The target was a bacterial DUF5615 domain-containing protein, possibly a single domain of it: MKILADENVFEPIIEYLRSKGYEVISVRSPELSGASDDEIYQKAVRGKLTIVTMDKDFLRIRRFPPDACGGIILIKIYRRRVDETTEIFRSRFEQLNEQKIQGKLVIITSEGIRIRSSVG

The starting binder was an antibody Fv: VH: QVQLVQSGAEVKKPGASVKVSCKASGYTFTDYYIHWVRQAPGQGLEWMGRIAIAIGYTKYAPRLQDRVTMTRDTSTSTVYMELSSLRSEDTAVYYCARLNEFFDGMDYWGQGTTVTVSS VL: DVVMTQSPLSLPVTLGQPASISCKSSQSLRLDISSSALNWFQQRPGQSPRRLIYEASKRTSGVPDRFSGSGSGTDFTLKISRVEAEDVGVYYCMQNFEFPITFGQGTRLEIK

Predicted starting complex, target first:
């Protein structure tokens, strides 16, 4: 699974994902800095990348079908410290596998995980 | 008022192709998926595929993917389904549908298009 | 493909009496702790289908409350608390969790 992390994903989360053996491309890189949500999505479609994002605009599955890319993981955890958010993400992500993520919208909150199907 | 209006009935020979249209009105066409579902006489419903209108992305049922093509024309708010290499078992009513598009669970279906394949 | 199995396939019911239709999926359709990607459709004679229930238990807007859905994971039930003449038709369960979308075989509801 190759991951595209948008600009709002905290660095410790990216480091955690890399520590799990995933290839992570960050939008903060000079090549992608300032990219719109549409540009991020198009890159994920072309590369079959899994998007990891904190941007709730990706809830719009009709605009951003998760099955056209590798899937979308939305971190819906707000108003918390970086270390606290990272720990919640780690705890929830360890309950997932690539099969549950592939082609799906996975929403991670402090309360749990919700899977949304892009099937329609 | 959301409407999906389909093209008229078709009679085809085996080996031919059919192209059914579905004109959408009463909503923002590009904000939704359109599905195609068919029903052979006396049989249940079979999902054929869908198109994500905004980006033109299609997903087809594996059993049909070699023969089905779905397209859209955003200038006319119209979706097309084309089925090639027709066989007698393709005789069915073909529906377009906007499914699961609102929080309220509302779906909208076209009136159906009968396609008859006979020698 | 996810196989959807309905029972019964034919359901004669007396007006005013309850009806119950079972649907089983070959794999879990669970979205979260309380919902699953399972839908119920009604097709009246000569008409296009319409959705009654989505996410296993949520009633589509405008559907009478005598229709209810229950279940999670793989086992689902549609209930009609008091059957009316307008309820005659074929009922389909449908999963929209995995591609391809698949339907059950249908249950024909008839008035005795």
């Amino acid at each position: 699974m190759k991951i595209l992390a948008d600009e709002n994903v905290f660095e410790p989360i990216i480091e955690y994902l890399r520590s799990k053996g995933y290839e992570v491309i960050s939008v903060r890189s000079p090549e992608l800095s300032g990219a719109s949500d549409d540009e991020i999505y198009q890159k994920a479609v072309r590369g079959k990348l899994t998007i990891v994002t904190m941007d709730k605009d990706f809830l719009r599955i009709r605009r951003f079908p998760p099955d056209a890319c590798g899937g979308i993981i939305l971190i819906k955890i707000y108003r918390r410290r970086v270390d606290e958010t990272t720990e919640i993400f780690r705890s929830r992500f360890e309950q997932l596998n690539e099969q549950k993520i592939q082609g799906k919208l996975v929403i991670i909150t402090s309360e749990g995980i919700r899977i949304r199907s892009s099937v329609g | 008022q959301v409407q999906l209006v389909q093209s008229g009935a078709e009679v085809k020979k085996p080996g031919a192709s059919v192209k059914v249209s579905c004109k959408a009105s009463g909503y923002t066409f590009t904000d939704y998926y359109i599905h195609w579902v068919r029903q052979a006489p006396g049989q249940g419903l079979e999902w054929m595929g869908r198109i994500a209108i905004a980006i033109g992305y299609t997903k087809y049922a594996p059993r049909l993917q070699d023969r089905v093509t779905m397209t859209r024309d955003t200038s006319t708010s119209t979706v097309y389904m084309e089925l090639s290499s027709l066989r007698s078992e393709d005789t069915a009513v073909y529906y377009c549908a906007r499914l699961n598009e609102f929080f309220d669970g509302m779906d909208y279906w076209g009136q159906g298009t009968t396609v008859t394949v006979s020698s | 493909d996810v196989v959807m199995t309905q029972s019964p396939l034919s359901l004669p019911v007396t007006l005013g009496q309850p009806a119950s239709i079972s649907c089983k999926s070959s794999q879990s359709l669970r979205l979260d702790i309380s919902s699953s990607a399972l839908n119920w459709f009604q097709q009246r004679p000569g008409q296009s289908p319409r959705r009654l229930i989505y996410e296993a238990s949520k009633r589509t807007s405008g559907v009478p409350d005598r229709f209810s859905g229950s279940g999670s994971g793989t086992d689902f039930t549609l209930k009609i608390s008091r059957v009316e003449a307008e309820d005659v038709g074929v009922y389909y369960c449908m999963q929209n969790f995995e591609f391809p979308i698949t339907f059950g075989q249908g249950t024909r509801l008839e008035i005795k």

Binder residues carry H: for the heavy chain or L: for the light chain, and target residues have no prefix. Numbering is sequential along each chain. All structures and outcomes here were computed, and none was measured in the laboratory.

The site had two main parts. The heavy chain lay mostly against the stretch from I61 to A68, which presented the charged R62 and D67 and the ring of P65. The light chain mostly followed the target's C-terminal segment, from the strand bearing R114 and I115 into the tail that ran from R116 to G120. It also reached K104 on another strand.

The first design made the change L:I101Y in CDR-L3, where the isoleucine had rested against V119. With L:I101Y in place, the target was predicted to be engaged worse than by the starting sequence, which remained the parent sequence, the one on which the next design was built. The variant could not be placed reliably on the target. A long aromatic side chain with a polar tip was probably a poor substitute in a compact hydrophobic contact.

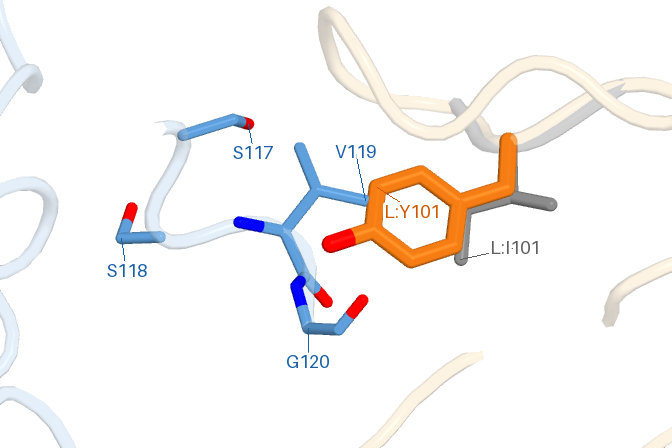
L:I101Y is laid onto the parent's pose near S117, S118, V119 and G120, with the old side chain gray, the new one orange and target residues blue. Throughout, dashed lines are the polar contacts of just the one model drawn; the text goes by what most predictions agree on, which may be fewer bonds.

Next, H:A52I was paired with L:L31E. The alanine in CDR-H2 had only grazed P65, while the leucine in CDR-L1 had packed against I115 and shared a backbone-to-backbone hydrogen bond with it. Carrying both changes, the binder formed a modelled interaction weaker than that of the parent sequence, which was kept. No trustworthy arrangement emerged. Glutamate could in principle have kept the backbone bond, so the cost may have come from its charge beside the nonpolar I115, from crowding at P65, or from both.

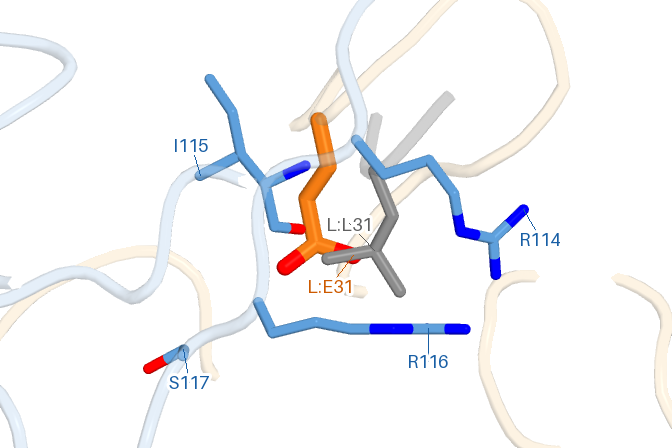
L:L31E is shown with R114, I115, R116 and S117.

Another design combined H:E101D in CDR-H3 with L:F97L in CDR-L3. The glutamate had made no steady contact, whereas the phenylalanine had leaned on K104 and hydrogen-bonded to S117 through its backbone. Built from the parent sequence, this variant was predicted to be the stronger binder and became the new parent.

L:L97 kept both contacts, and H:D101 lightly brushed R62 and G120. Elsewhere, H:H35 gained a hydrogen bond to the backbone of V119, and L:L31 gained packing against R114. Each change trimmed a side chain while keeping it acidic or hydrophobic, which may have let the loops settle closer. Neither could be credited alone.

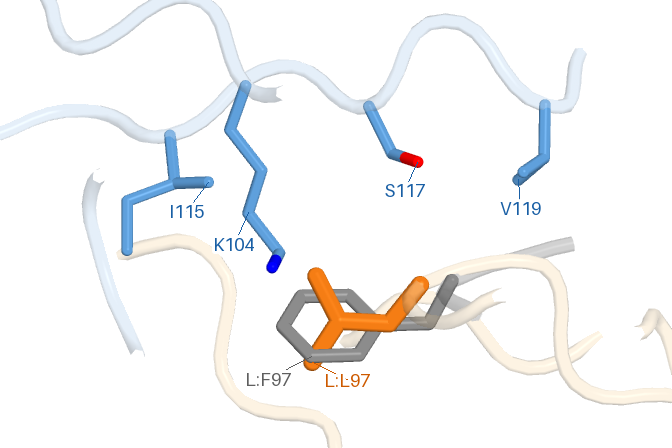
L:F97L is shown with K104, I115, S117 and V119.

H:Y33Q and L:S35Q were then introduced together. The tyrosine in CDR-H1 had hydrogen-bonded to the backbone of I61 and packed against R62, P65 and S118, and the serine in CDR-L1 had hydrogen-bonded to R114. With the two glutamines in place, computed engagement was far worse than for the parent sequence, and both were dropped. The binding geometry was uncertain. Glutamine can form hydrogen bonds but lacks the broad ring that had spanned both parts of the site, and in place of serine it may have been too long.

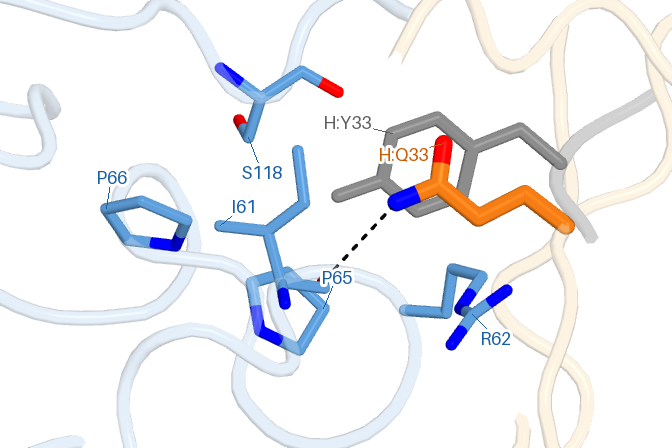
H:Y33Q is shown with I61, R62, P65, P66 and S118.

H:A52W altered only the alanine at the edge of P65. Carrying it, the binder was expected to interact far more weakly than the parent sequence, so alanine stayed. No dependable model of the complex resulted. A faint contact does not necessarily mean spare room, and the indole probably crowded P65 or neighbouring binder residues.

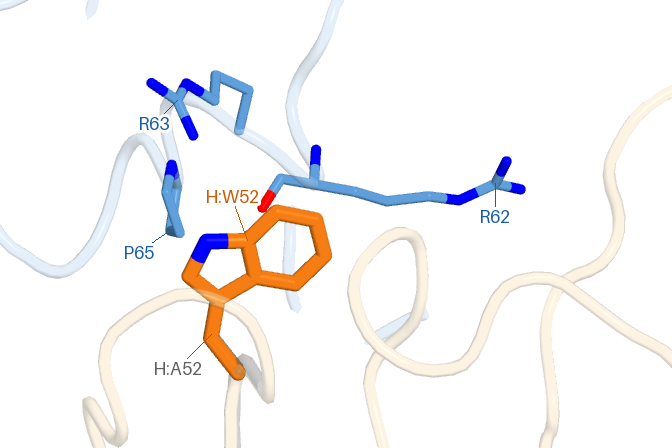
H:A52W is laid onto the parent's pose near R62, R63 and P65.

L:L97S replaced the leucine that had lain against K104 and bonded through its backbone to S117. This variant was predicted to be a far weaker binder than the parent sequence and was set aside. Its contacts could not be established. Since serine has the same backbone, the result suggested that the side chain mattered: both leucine and phenylalanine could cover the hydrocarbon stem of K104, while serine offered little surface to do so.

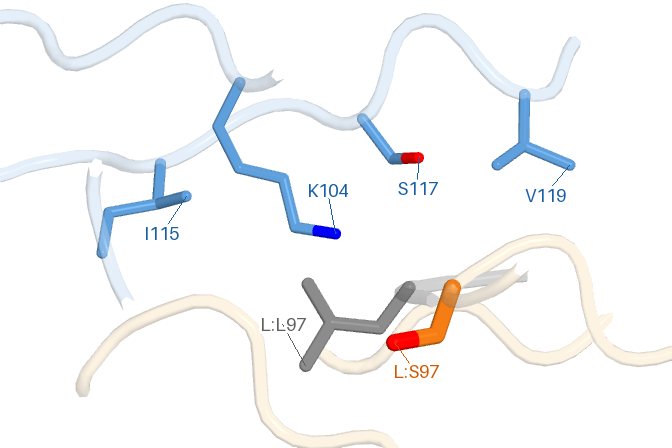
L:L97S is shown with K104, I115, S117 and V119.

H:H35Y and L:F99M changed two neighbours of V119. The histidine in CDR-H1 had hydrogen-bonded to its backbone, and the phenylalanine in CDR-L3 had packed against both it and D67. With these changes in place, the target was engaged far worse in the prediction, and the parent sequence stood. The variant had no well-defined position. Tyrosine may have been too large to reproduce the histidine's bond, and flexible methionine may have supported the tail less well than a flat ring.

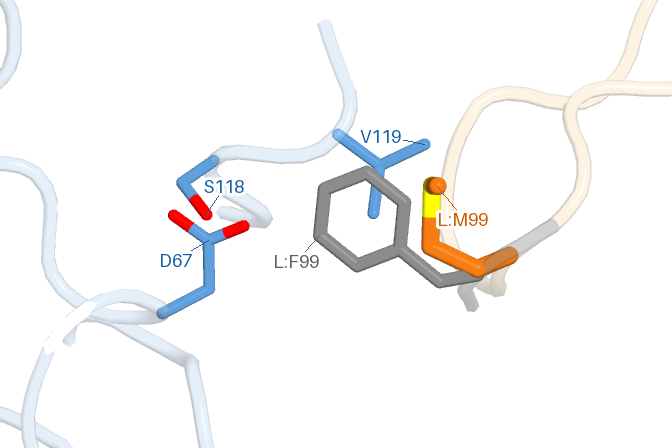
L:F99M is shown with D67, S118 and V119.

The following design joined L:F99I to L:I101L. Both original residues had touched V119, and the phenylalanine had also met D67. Carrying this pair, the binder formed a far weaker computed interaction than the parent sequence, and neither change was retained. There was no reliable structure to inspect. Both replacements were hydrophobic, so the likely lesson was that shape and branching mattered at one or both positions.

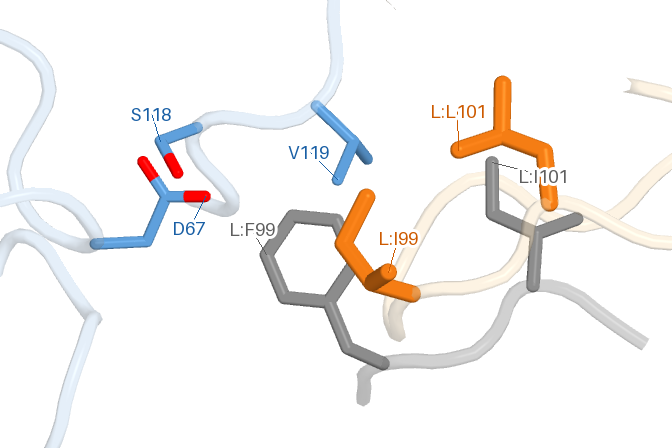
L:F99I and L:I101L are shown with D67, S118 and V119.

L:E98W exchanged the CDR-L3 glutamate that had formed a salt bridge with K104. The variant was modelled as a far weaker binder than the parent sequence, which was kept. How it would sit on the target was unresolved. Loss of the charge pair was a plausible cause, although this design alone could not separate that from the bulk of tryptophan.

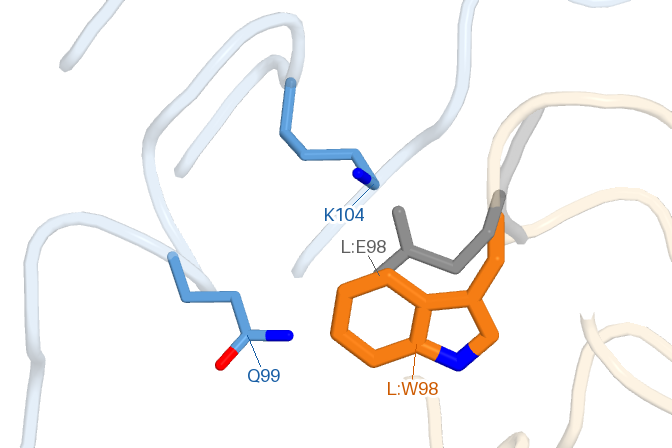
L:E98W is shown with Q99 and K104.

H:A52I then appeared alongside H:N100S in CDR-H3. The old contacts had been light, the alanine's with P65 and the asparagine's with R62. With both changes in place, predicted engagement was far worse than for the parent sequence, and the pair was discarded. No convincing complex emerged, and such faint contacts did not explain so large a loss. Every design that enlarged H:A52 had fared worse, which pointed to limited space there, though the asparagine might also have helped shape its loop.

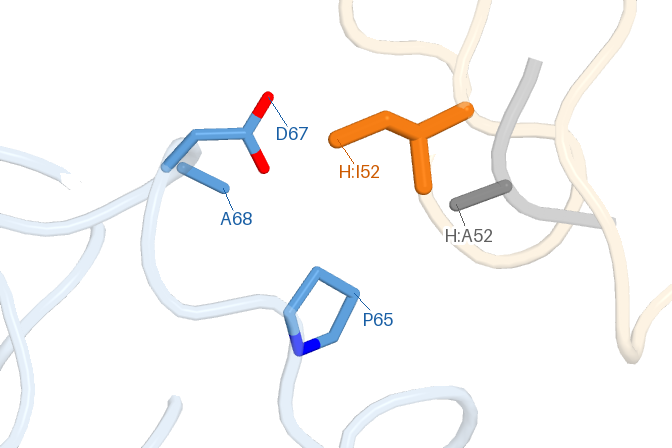
H:A52I is shown with P65, D67 and A68.

H:I55V came together with L:L97Y. The isoleucine in CDR-H2 had packed against P65, and the leucine had contacted K104 with its backbone bonded to S117. Carrying these changes, the binder had a far weaker expected interaction than the parent sequence, which stayed in use. Its placement was doubtful. Valine may have fallen short of P65. Phenylalanine had already been accommodated at the position of L:L97, so any penalty from tyrosine might have reflected its hydroxyl as well as its size.

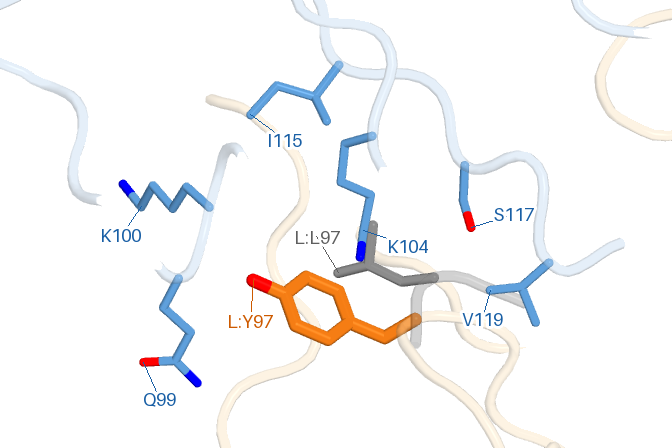
L:L97Y is shown with Q99, K100, K104, I115, S117 and V119.

H:D31T and L:E55D altered two acidic residues. The aspartate in CDR-H1 had just reached R62, and the glutamate in CDR-L2 had formed a salt bridge with R114. The resulting variant was computed to be a far weaker binder than the parent sequence and was not carried forward. Its contacts could not be read with confidence. Threonine removed a negative charge near one arginine, while the shorter aspartate may have held its charge too far from the other.

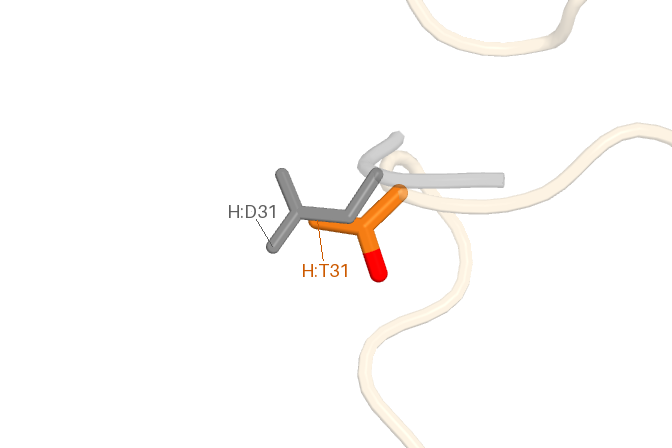
H:D31T is shown with no target residue close enough to be drawn.

L:E98L placed leucine where glutamate had paired with K104. With it in place, the target was predicted to be engaged far worse than by the parent sequence, so glutamate remained. The model gave no settled arrangement. Two uncharged replacements of quite different size had now fared alike, making the lost salt bridge a likelier explanation than bulk.

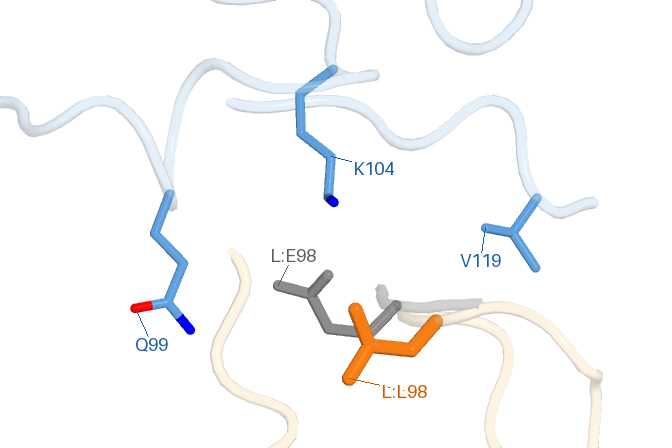
L:E98L is shown with Q99, K104 and V119.

H:F102M and H:F103G changed adjacent aromatic residues in CDR-H3. The first had packed against R62 and R116, and the second had made no lasting contact with the target. Carrying both changes, the binder formed a stronger predicted interaction than the parent sequence and took its place.

H:M102 only skimmed R62, H:G103 had no steady contact, and L:L31 lost its packing against R114, so the contacts did not explain the gain. Removing two rings and adding glycine may have let the loop adopt a less strained shape, but the two contributions were not separated.

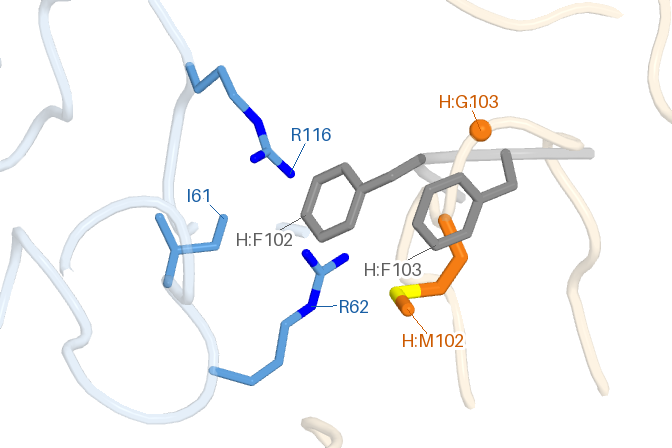
H:F102M and H:F103G are shown with I61, R62 and R116.

L:N96S changed a CDR-L3 asparagine that had packed against V119, bonded through its own backbone to S117 and hydrogen-bonded to the backbone of G120. Built from the updated parent sequence, the variant was predicted to be the stronger binder, and the change was kept.

L:S96 still lay against V119 but now shared a backbone-to-backbone hydrogen bond with S118. Across the interface, H:D31 gained packing and a salt bridge with R62, H:Y33 moved its packing from R62 to I61, and H:N100 no longer packed against R62. The smaller side chain probably allowed the target's tail to reseat, with effects that reached the heavy chain.

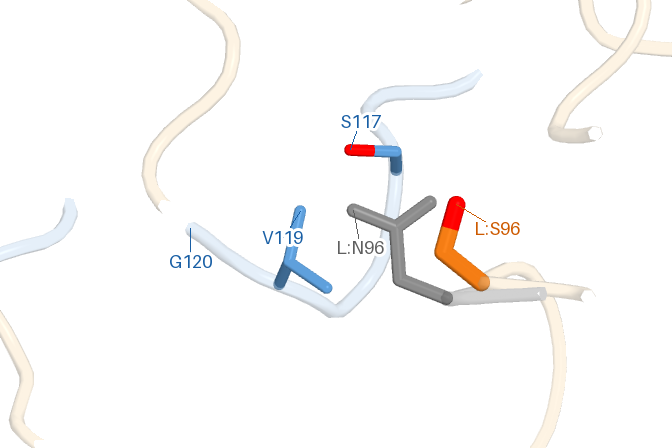
L:N96S is shown with S117, V119 and G120.

That design was the best overall. It carried H:E101D, H:F102M, H:F103G, L:N96S and L:F97L, had a confidently modelled interface, and was predicted to bind far better than the start.

Its sequence was: VH: QVQLVQSGAEVKKPGASVKVSCKASGYTFTDYYIHWVRQAPGQGLEWMGRIAIAIGYTKYAPRLQDRVTMTRDTSTSTVYMELSSLRSEDTAVYYCARLNDMGDGMDYWGQGTTVTVSS VL: DVVMTQSPLSLPVTLGQPASISCKSSQSLRLDISSSALNWFQQRPGQSPRRLIYEASKRTSGVPDRFSGSGSGTDFTLKISRVEAEDVGVYYCMQSLEFPITFGQGTRLEIK

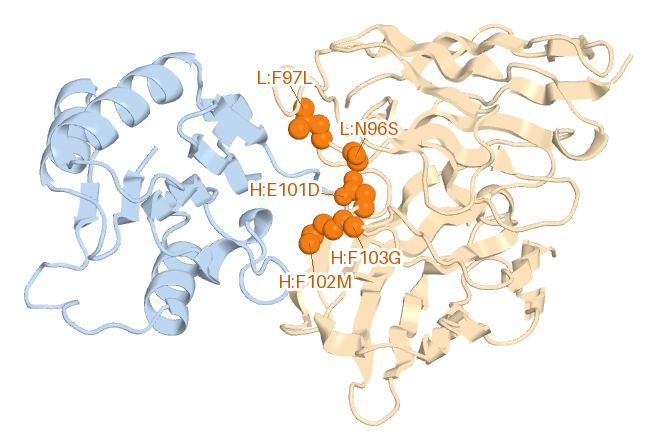
The whole final complex is shown with the target pale blue, the binder pale orange and the side chains that differ from the start as orange spheres.

The predictions favored a binder that fitted closely around the target's tail. V119 was surrounded by H:H35, H:L99, H:D101 and L:S96, with H:N100 against G120 and H:M102 now against R116. Hydrogen bonds tied H:H35 to the V119 backbone, H:D101 to S117, and the backbones of L:S96 and L:L97 to S118. The preferred side chains were small at L:S96, hydrophobic and moderate in size at L:L97 and L:I101, and apparently aromatic at L:F99 and H:Y33, although those two were changed only in pairs. Nonpolar contacts from L:L31 to I115 and from H:I55 to P65 flanked this core, along with the ring of H:Y57 against D67 and A68.

The favored design also matched the surrounding charges, with L:E98 facing K104, L:D32 and L:E55 facing R114, H:D31 facing R62, and H:R50 facing D67. Of these, the acid at L:E98 had the most direct support. The predictions argued against removing that charge, enlarging H:A52, putting tyrosine at L:I101 or making L:L97 small and polar. Every change that was kept made a side chain smaller, yet several other reductions fared badly, so trimming seemed to help only where the main packing surfaces and charge pairs survived.